The starting design was a 126-residue nanobody (VHH) modelled against a largely helical face of an anti-sigma factor antagonist from Gammaproteobacteria. All structures and outcomes described here were computed, and none was measured by experiment.

Target sequence: MGIETQRENDGQTLVMSIQGFFDFSLHKDFRQAYKGVEGVRRYVIDLSQTEYMDSSALGMLLLLRESASDQGAEVALRNCSREVRKILEIANFQRLFTIEE

Starting nanobody: QVQLVESGGGLVQPGGSLRLSCAASGFSFAANPLFLLGWFRQAPGQGLEAVAAILASGIIIYYADSVKGRFTISRDNSKNTLYLQMNSLRAEDTAVYYCAAFSFTIGRGSTIDAYWGQGTLVTVSS

Structure prediction before any mutation:
């Protein structure tokens, strides 16, 4: 379980890959992954290896979105499963985040 | 049937205060401590902005930088009500404010609960 980070697009994109559980137990590591990062225009949360996600993860995504907005950066979700996409649509969260195909 | 009903909006002068309330019915904060409860706002011509969030257990997990030190989120599980105390209001705080409650899990039999109120207008103008 954990978070791995990788830069893409000449360092302008920070990819945060969530492995295993995306719940409140991850909140400190999640914040540390983007705290103090410079030169990022796009944050990507990669859910391809996420096995569990609950509503507390939304709070962590909101915190990231606010930090990114202050820097003029966008936040995108990558490899959303069918279940995750359906939850986001039902909750109308597509207004808050970009969903990558 | 779940409902979230906001109240407490209105017209206020800059520097003033308002307290927003969101009464929940159809589910219990006390029985659902991991529900994410939040206040969101949308100003004219702007996208939706998250303002503050608290778990139903009482753990505060988010304030927007623009409201830190001025706004306080809280909830009272005995009254099943979420609050937003807004102090030192500014013209840029003018927006429709929405109460929301979310609970979902994925990975062990998905569950989805997402509820939004209809909004309450806050206007900060001299």
């Amino acid at each position: 379980m954990g978070i791995e980070t990788q830069r893409e697009n000449d360092g302008q994109t920070l990819v945060m890959s969530i492995q295993g559980f995306f719940d409140f137990s991850l909140h400190k590591d999640f914040r540390q992954a983007y705290k103090g990062v410079e030169g990022v225009r796009r944050y990507v949360i990669d859910l391809s290896q996420t096995e569990y996600m609950d509503s507390s993860a939304l709070g962590m995504l909101l915190l990231l979105r606010e930090s990114a907005s202050d820097q003029g950066a966008e936040v995108a979700l990558r490899n959303c499963s069918r279940e995750v996409r359906k939850i986001l649509e039902i909750a109308n969260f597509q207004r808050l985040f970009t969903i990558e195909e | 049937q779940v409902q979230l009903v906001e109240s407490g909006g209105g017209l206020v002068q800059p520097g003033g205060s308002l307290r927003l309330s969101c009464a929940a019915s159809g589910f219990s904060f006390a029985a659902n401590p991991l529900f994410l409860l939040g206040w969101f706002r949308q100003a004219p011509g702007q996208g939706l902005e998250a303002v503050a969030a608290i778990l139903a257990s009482g753990i505060i997990i988010y304030y927007a930088d623009s409201v830190k030190g001025r706004f306080t989120i809280s909830r009272d599980n005995s009254k099943n009500t979420l609050y937003l105390q807004m102090n030192s209001l500014r013209a840029e705080d003018t927006a429709v404010y929405y109460c929301a409650a979310f609970s979902f899990t994925i990975g062990r039999g998905s569950t989805i609960d997402a509820y939004w109120g209809q909004g309450t207008l806050v206007t900060v103008s001299s």

Residues are numbered sequentially along each chain, not by an antibody scheme. In the binder's CDR3, Phe104 and Ile106 made main-chain hydrogen bonds with target Ser55 and Met53, respectively, and the loop's nonpolar side chains covered target Leu58, Val84, Ile87, Ile90, Ala91 and Phe93. CDR1 reached target Ser55 and Leu58, while CDR2 lay against target Phe24 and the helical stretch from Gly59 to Glu66. This design served as the initial running best.

Binding was evaluated for p.Arg108Lys, which was predicted neither to help nor to hurt. In CDR3, the arginine had only grazed target Tyr52, and the lysine found no lasting partner. Binder Ile112 also lost its contact with target Ile90. The swap kept a positive charge at the rim of the interface, which probably explains its small effect, and it was not retained.

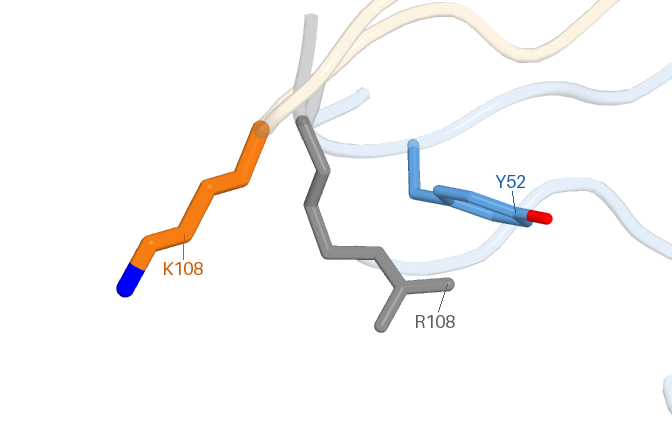
The p.Arg108Lys swap beside target Tyr52, with the old side chain in gray, the new one in orange and the target in blue. Each close-up shows one of several predicted models, with close polar atoms joined by dashes; only those that persist from model to model count as bonds in the text.

For the p.Phe104His mutant, the predicted verdict was an impaired binder. The CDR3 phenylalanine had rested against target Met53, Asp54, Ser55 and Ile87, whereas the mutant could not be placed on the target reliably. Histidine is also a flat ring, but it is smaller and more polar, and may have suited this partly nonpolar site less well.

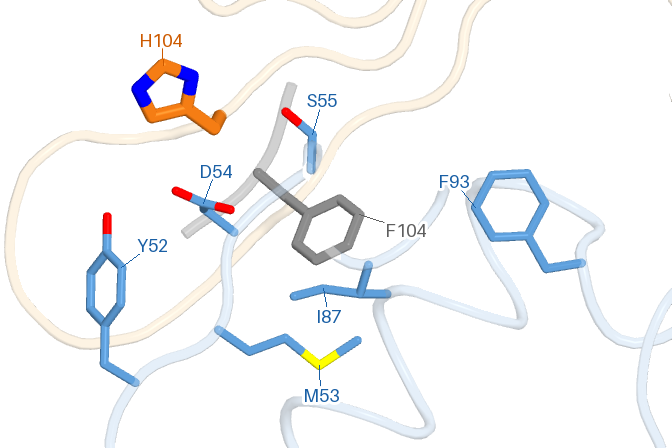
The p.Phe104His mutant laid onto the earlier design's pose, with target Tyr52, Met53, Asp54, Ser55, Ile87 and Phe93.

Computationally, the binder carrying p.Phe104Ile bound unfavorably compared with the running best. Again no dependable arrangement emerged, so the new contacts could not be read. Isoleucine is nonpolar but shorter, and branches next to the backbone, suggesting that the space between target Ser55 and Ile87 called for a particular shape as well as hydrophobicity. Phenylalanine stayed.

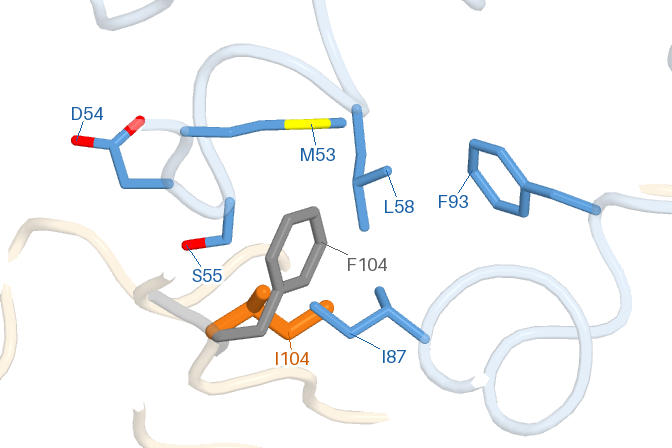
The p.Phe104Ile swap among target Met53, Asp54, Ser55, Leu58, Ile87 and Phe93.

Against the target, the p.Phe102Tyr mutant was predicted to perform on par with the running best. This CDR3 phenylalanine had touched target Leu58, Ala91 and Phe93, and its backbone had bonded to target Ser55. Tyrosine kept Ala91 and Phe93 and added a hydrogen bond to the Ala91 backbone, but gave up the other contacts. Gain and loss may have cancelled, and the starting design remained in place.

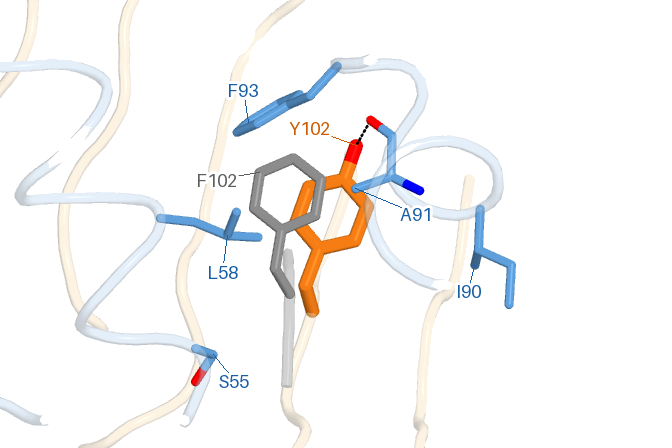
The p.Phe102Tyr swap with target Ser55, Leu58, Ile90, Ala91 and Phe93.

The modelled interaction with the target benefited from p.Phe35Ala. The CDR1 phenylalanine had made no consistent contact with the target, and alanine merely brushed target Ser55. Elsewhere, binder Leu55 gained a contact with target Ser56, and binder Ile112 lost target Ile90. Removing a bulky ring may have let the neighboring loops settle, although the direct contacts do not explain the gain. This mutant became the running best.

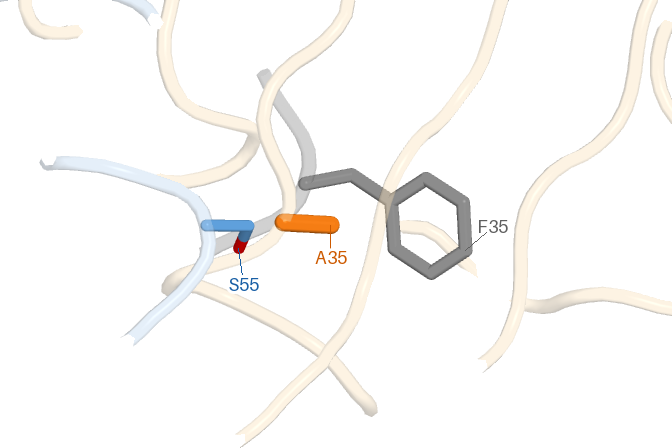
The p.Phe35Ala swap near target Ser55.

Binding was evaluated for p.Ile61Phe/p.Phe104Tyr, which hurt it in the prediction. In CDR2, Ile61 had by now been lying against target Phe24, Gly59 and Leu63, but the larger phenylalanine only skimmed Leu63. Binder Tyr104 kept the main-chain bond to target Ser55 and contacts with target Leu58 and Ile87, while losing Met53 and Asp54. Both sites gave up packing, so the blame could not be assigned to either alone, and neither swap was kept.

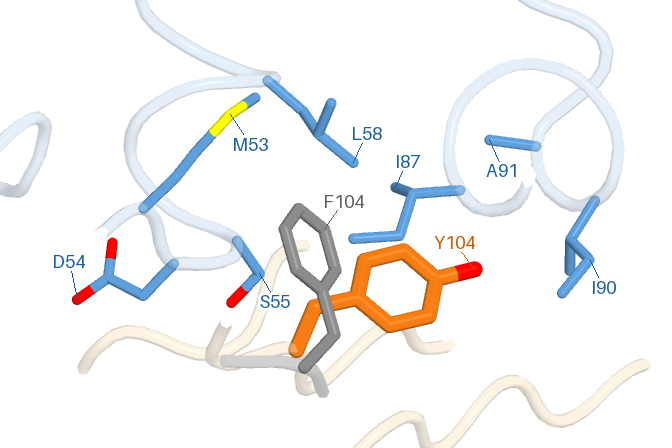
The p.Phe104Tyr swap of the double mutant, with target Met53, Asp54, Ser55, Leu58, Ile87, Ile90 and Ala91.

For p.Ile59Tyr/p.Ser103Asn, the computed verdict was an improved binder. In CDR2, tyrosine leaned on target Phe24 as isoleucine had, and in CDR3, asparagine grazed target Ser55 as serine had. An unfavorable approach between binder Asp65 and target Glu66, both negative, disappeared. Relief of that repulsion or a pairing of aromatic rings might have contributed, but the swaps were not tested separately. Both passed into the running best.

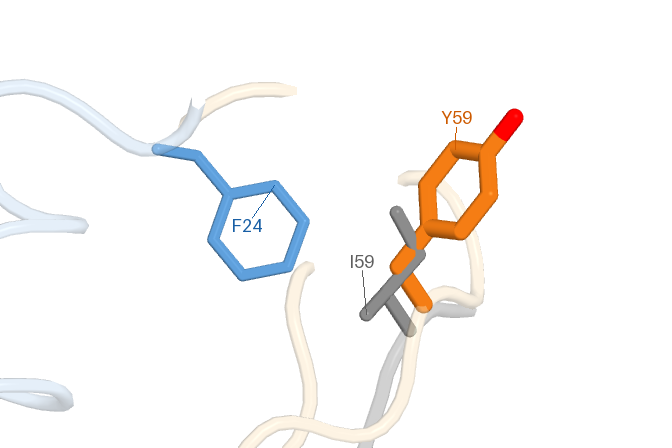
The p.Ile59Tyr swap beside target Phe24.

Computationally, the binder carrying p.Phe102Met/p.Phe104Asn bound far less favorably than the running best. The two CDR3 rings had together covered target Met53 to Ser55, Leu58, Ile87 and Ala91, and without them the binder had no trustworthy placement. A flexible methionine and a small polar amide probably could not fill the same space, though their separate effects were unknown. The pair was discarded.

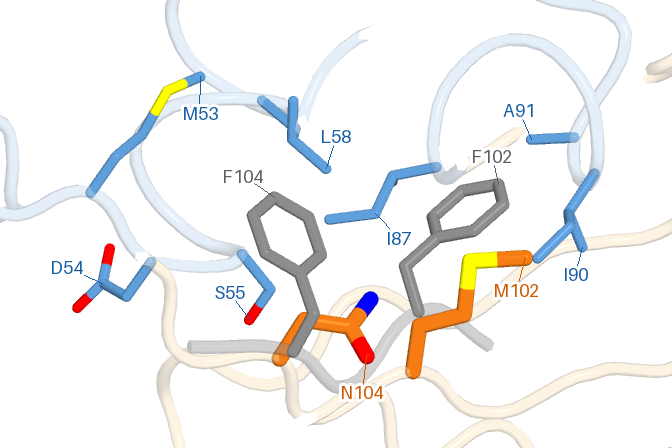
The p.Phe102Met/p.Phe104Asn swaps with target Met53, Asp54, Ser55, Leu58, Ile87, Ile90 and Ala91.

Against the target, the single mutant p.Phe104Tyr was predicted to perform far worse than the running best. As in the earlier double mutant, tyrosine held target Ser55, Leu58 and Ile87 but lost Met53 and Asp54. Target Glu66 also parted from binder Tyr62 and came near binder Asp65 again. Tyrosine adds only a hydroxyl group, so the site plausibly lacked either room or a hydrogen-bond partner for it. The running best was unchanged.

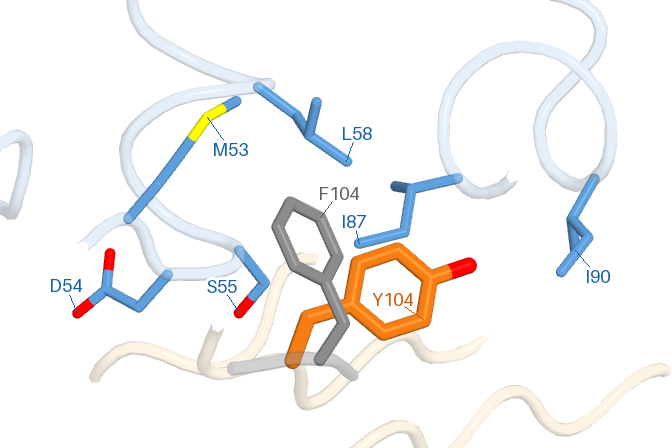
The p.Phe104Tyr swap among target Met53, Asp54, Ser55, Leu58, Ile87 and Ile90.

The predicted interaction benefited greatly from p.Tyr62Val. The CDR2 tyrosine had lain across target Leu62, Leu63 and Glu66, and valine kept just the two leucines. New contacts appeared elsewhere: binder Leu36 and Ala50 met target Phe93, and the backbone of binder Leu48 bonded to target Asn92, although binder Phe104 lost target Met53. A compact nonpolar side chain probably matched the leucines while letting the framework sit closer to the target. The swap joined the running best.

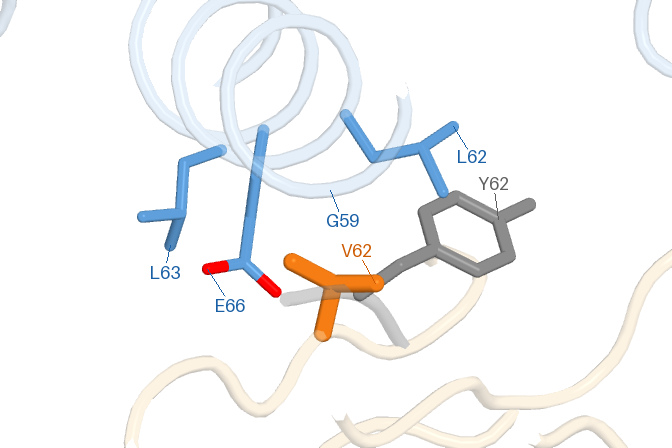
The p.Tyr62Val swap, with the old binder laid onto the new pose, beside target Gly59, Leu62, Leu63 and Glu66.

Binding was evaluated for p.Ile60Pro/p.Phe104Val, which was predicted to hurt it severely. In CDR2, Ile60 had nestled among target Phe24, Gly59, Met60 and Leu63, and proline held none of them. Binder Val104 still hydrogen-bonded to target Ser55 but packed only against target Ile87. Binder Leu34 also lost target Phe24, Ser55 and Ser56. Either swap could have weakened the interface by uncovering nonpolar surface, and both were dropped.

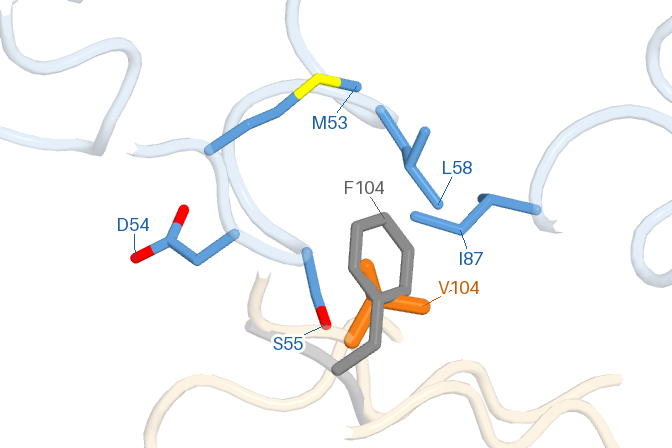
The p.Phe104Val swap of the double mutant, with target Met53, Asp54, Ser55, Leu58 and Ile87.

For p.Phe104Arg, the predicted verdict was a greatly impaired binder. Arginine lay against target Tyr52 and Asp54, bonded to the backbone of target Met53 and formed a salt bridge with target Glu83. It abandoned the phenylalanine's contacts with target Leu58 and Ile87 and the main-chain bond to target Ser55. The new polar interactions apparently could not repay that loss, and the swap was rejected.

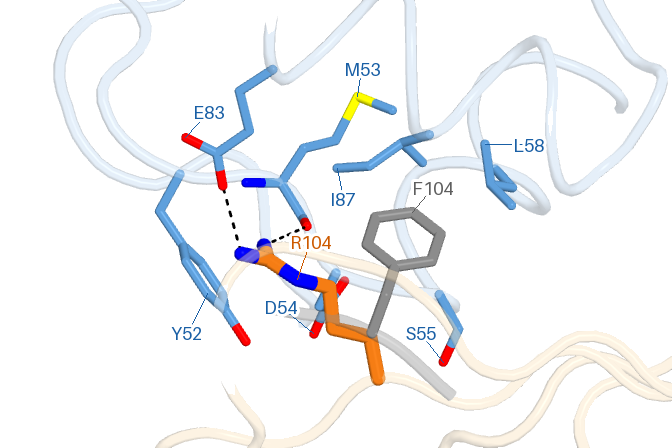
The p.Phe104Arg swap with target Tyr52, Met53, Asp54, Ser55, Leu58, Glu83 and Ile87.

Computationally, the binder carrying p.Phe104Glu bound much less favorably than the running best. Glutamate likewise left target Ser55, Leu58 and Ile87, instead touching and hydrogen-bonding to target Tyr52, with its charge close to that of target Asp54. Repulsion may have added to the cost, but since both charges fared badly here, loss of the fitted ring was the likelier common cause. Phenylalanine was retained.

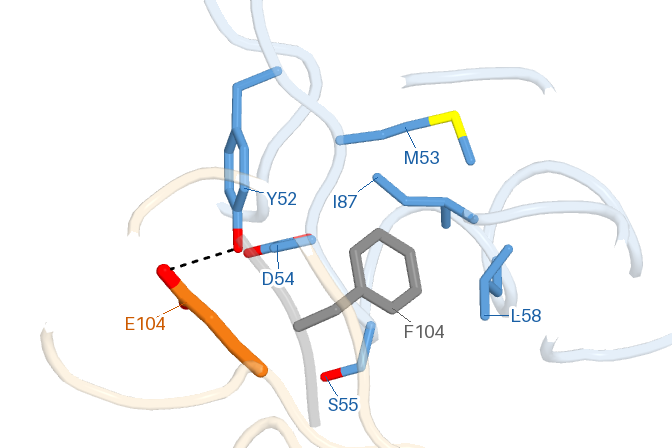
The p.Phe104Glu swap with target Tyr52, Met53, Asp54, Ser55, Leu58 and Ile87.

Against the target, the p.Ile60Thr mutant performed worse than the running best in the calculation. Threonine preserved the CDR2 contacts with target Gly59 and Leu63 but no longer reached target Phe24 or Met60. It branches like isoleucine yet is shorter and carries a hydroxyl, so it probably covered this nonpolar patch less well. The swap was not kept.

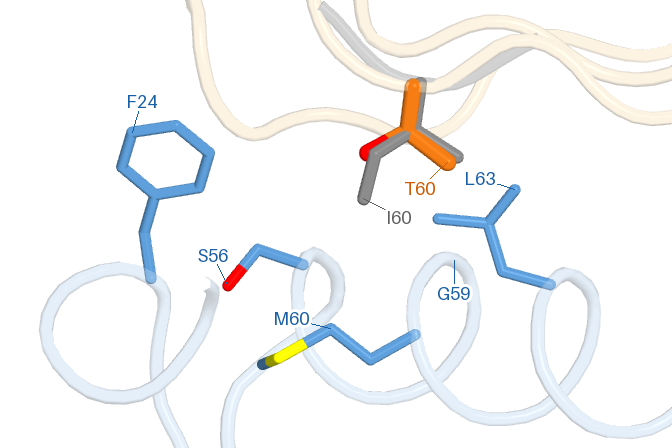
The p.Ile60Thr swap among target Phe24, Ser56, Gly59, Met60 and Leu63.

With p.Gly107Lys, the modelled interaction suffered. The CDR3 glycine had made only glancing contact with target Glu51 and Tyr52, whereas lysine rested against Tyr52, so the contacts do not account for the result. Glycine can adopt backbone angles that strain other residues, and the loop may have needed that freedom. Glycine stayed.

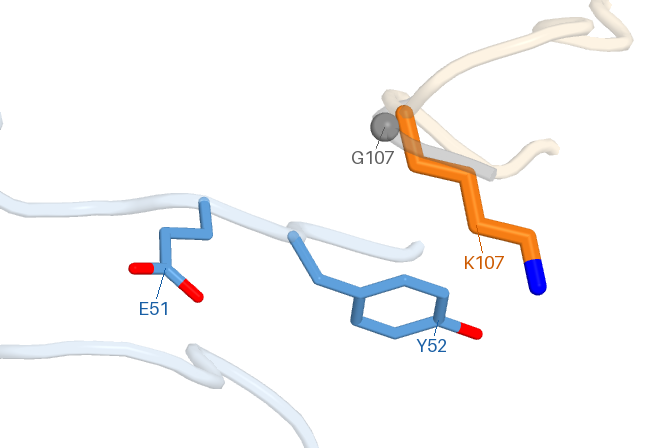
The p.Gly107Lys swap beside target Glu51 and Tyr52.

Binding was evaluated for p.Tyr59Asp, which made no appreciable predicted difference. Aspartate touched target Phe24 just as the CDR2 tyrosine had. Tolerance of a small charged residue suggested a partly exposed position, and argued against any need for an aromatic ring there in this background. The running best kept its tyrosine.

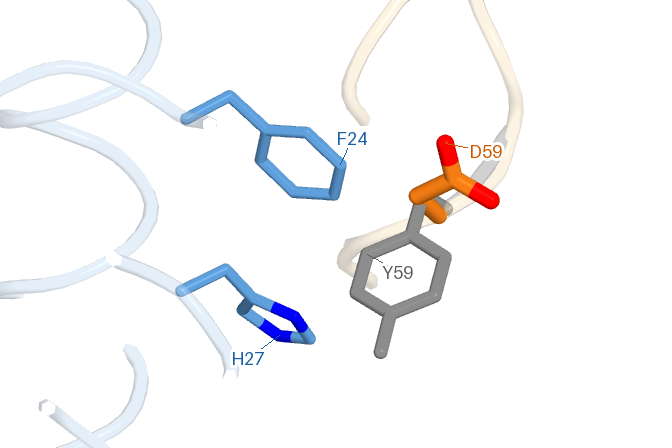
The p.Tyr59Asp swap near target Phe24 and His27.

For p.Leu34Asn/p.Val62Tyr, the computed verdict was an impaired binder. In CDR1, asparagine kept the leucine's contacts with target Ser55 and Ser56 and added a main-chain bond to Ser56, but lost target Phe24. The restored CDR2 tyrosine touched target Leu62 and Glu66 but not Leu63, and binder Tyr63 lost its backbone bond to target Glu66. The result agreed with the earlier preference for valine, though the share owed to asparagine was unknown. Neither swap was carried forward.

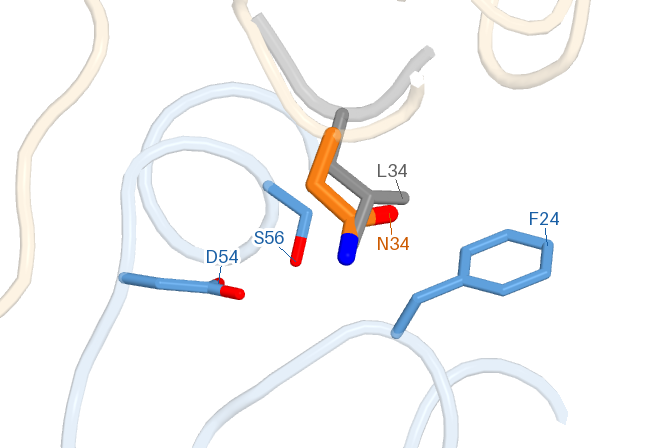
The p.Leu34Asn swap of the double mutant, with target Phe24, Asp54 and Ser56.

The best design overall was therefore p.Phe35Ala/p.Ile59Tyr/p.Tyr62Val/p.Ser103Asn. It was predicted to bind far better than the starting design, and its interface was modelled with confidence.

Final nanobody: QVQLVESGGGLVQPGGSLRLSCAASGFSFAANPLALLGWFRQAPGQGLEAVAAILASGYIIVYADSVKGRFTISRDNSKNTLYLQMNSLRAEDTAVYYCAAFNFTIGRGSTIDAYWGQGTLVTVSS

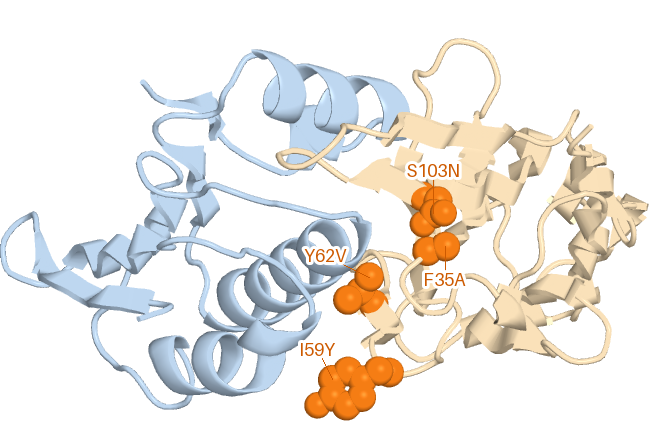
The whole final complex, with the target in pale blue, the binder in pale orange and the side chains that differ from the start as orange spheres.

Against this target, the predictions favor a binder that covers the nonpolar helical face with closely fitted side chains and pairs its CDR3 backbone with target Met53 and Ser55. The clearest preference is for phenylalanine at binder position 104, against target Asp54, Ser55, Leu58 and Ile87. Every mutant that replaced it fared worse, whether the substitute was aromatic, aliphatic, polar or charged. In CDR2, the predictions favor isoleucine at 60 for the patch around target Phe24 and Met60, and a compact valine at 62 for target Leu62 and Leu63. Small residues are preferred at binder positions 35 and 107, while 59, 102 and 108 each tolerated an alternative.

Binder Leu34, Leu36, Phe40, Ala50, Ile106 and Ile112 supplied further nonpolar contacts in the final model, and binder Lys68 formed salt bridges with target Glu66 and Asp70, although none of these was varied alone. The predictions argue against a bulky ring at 62, a shorter polar residue at 60, and above all any trade of the fitted ring at 104 for hydrogen bonds or charge.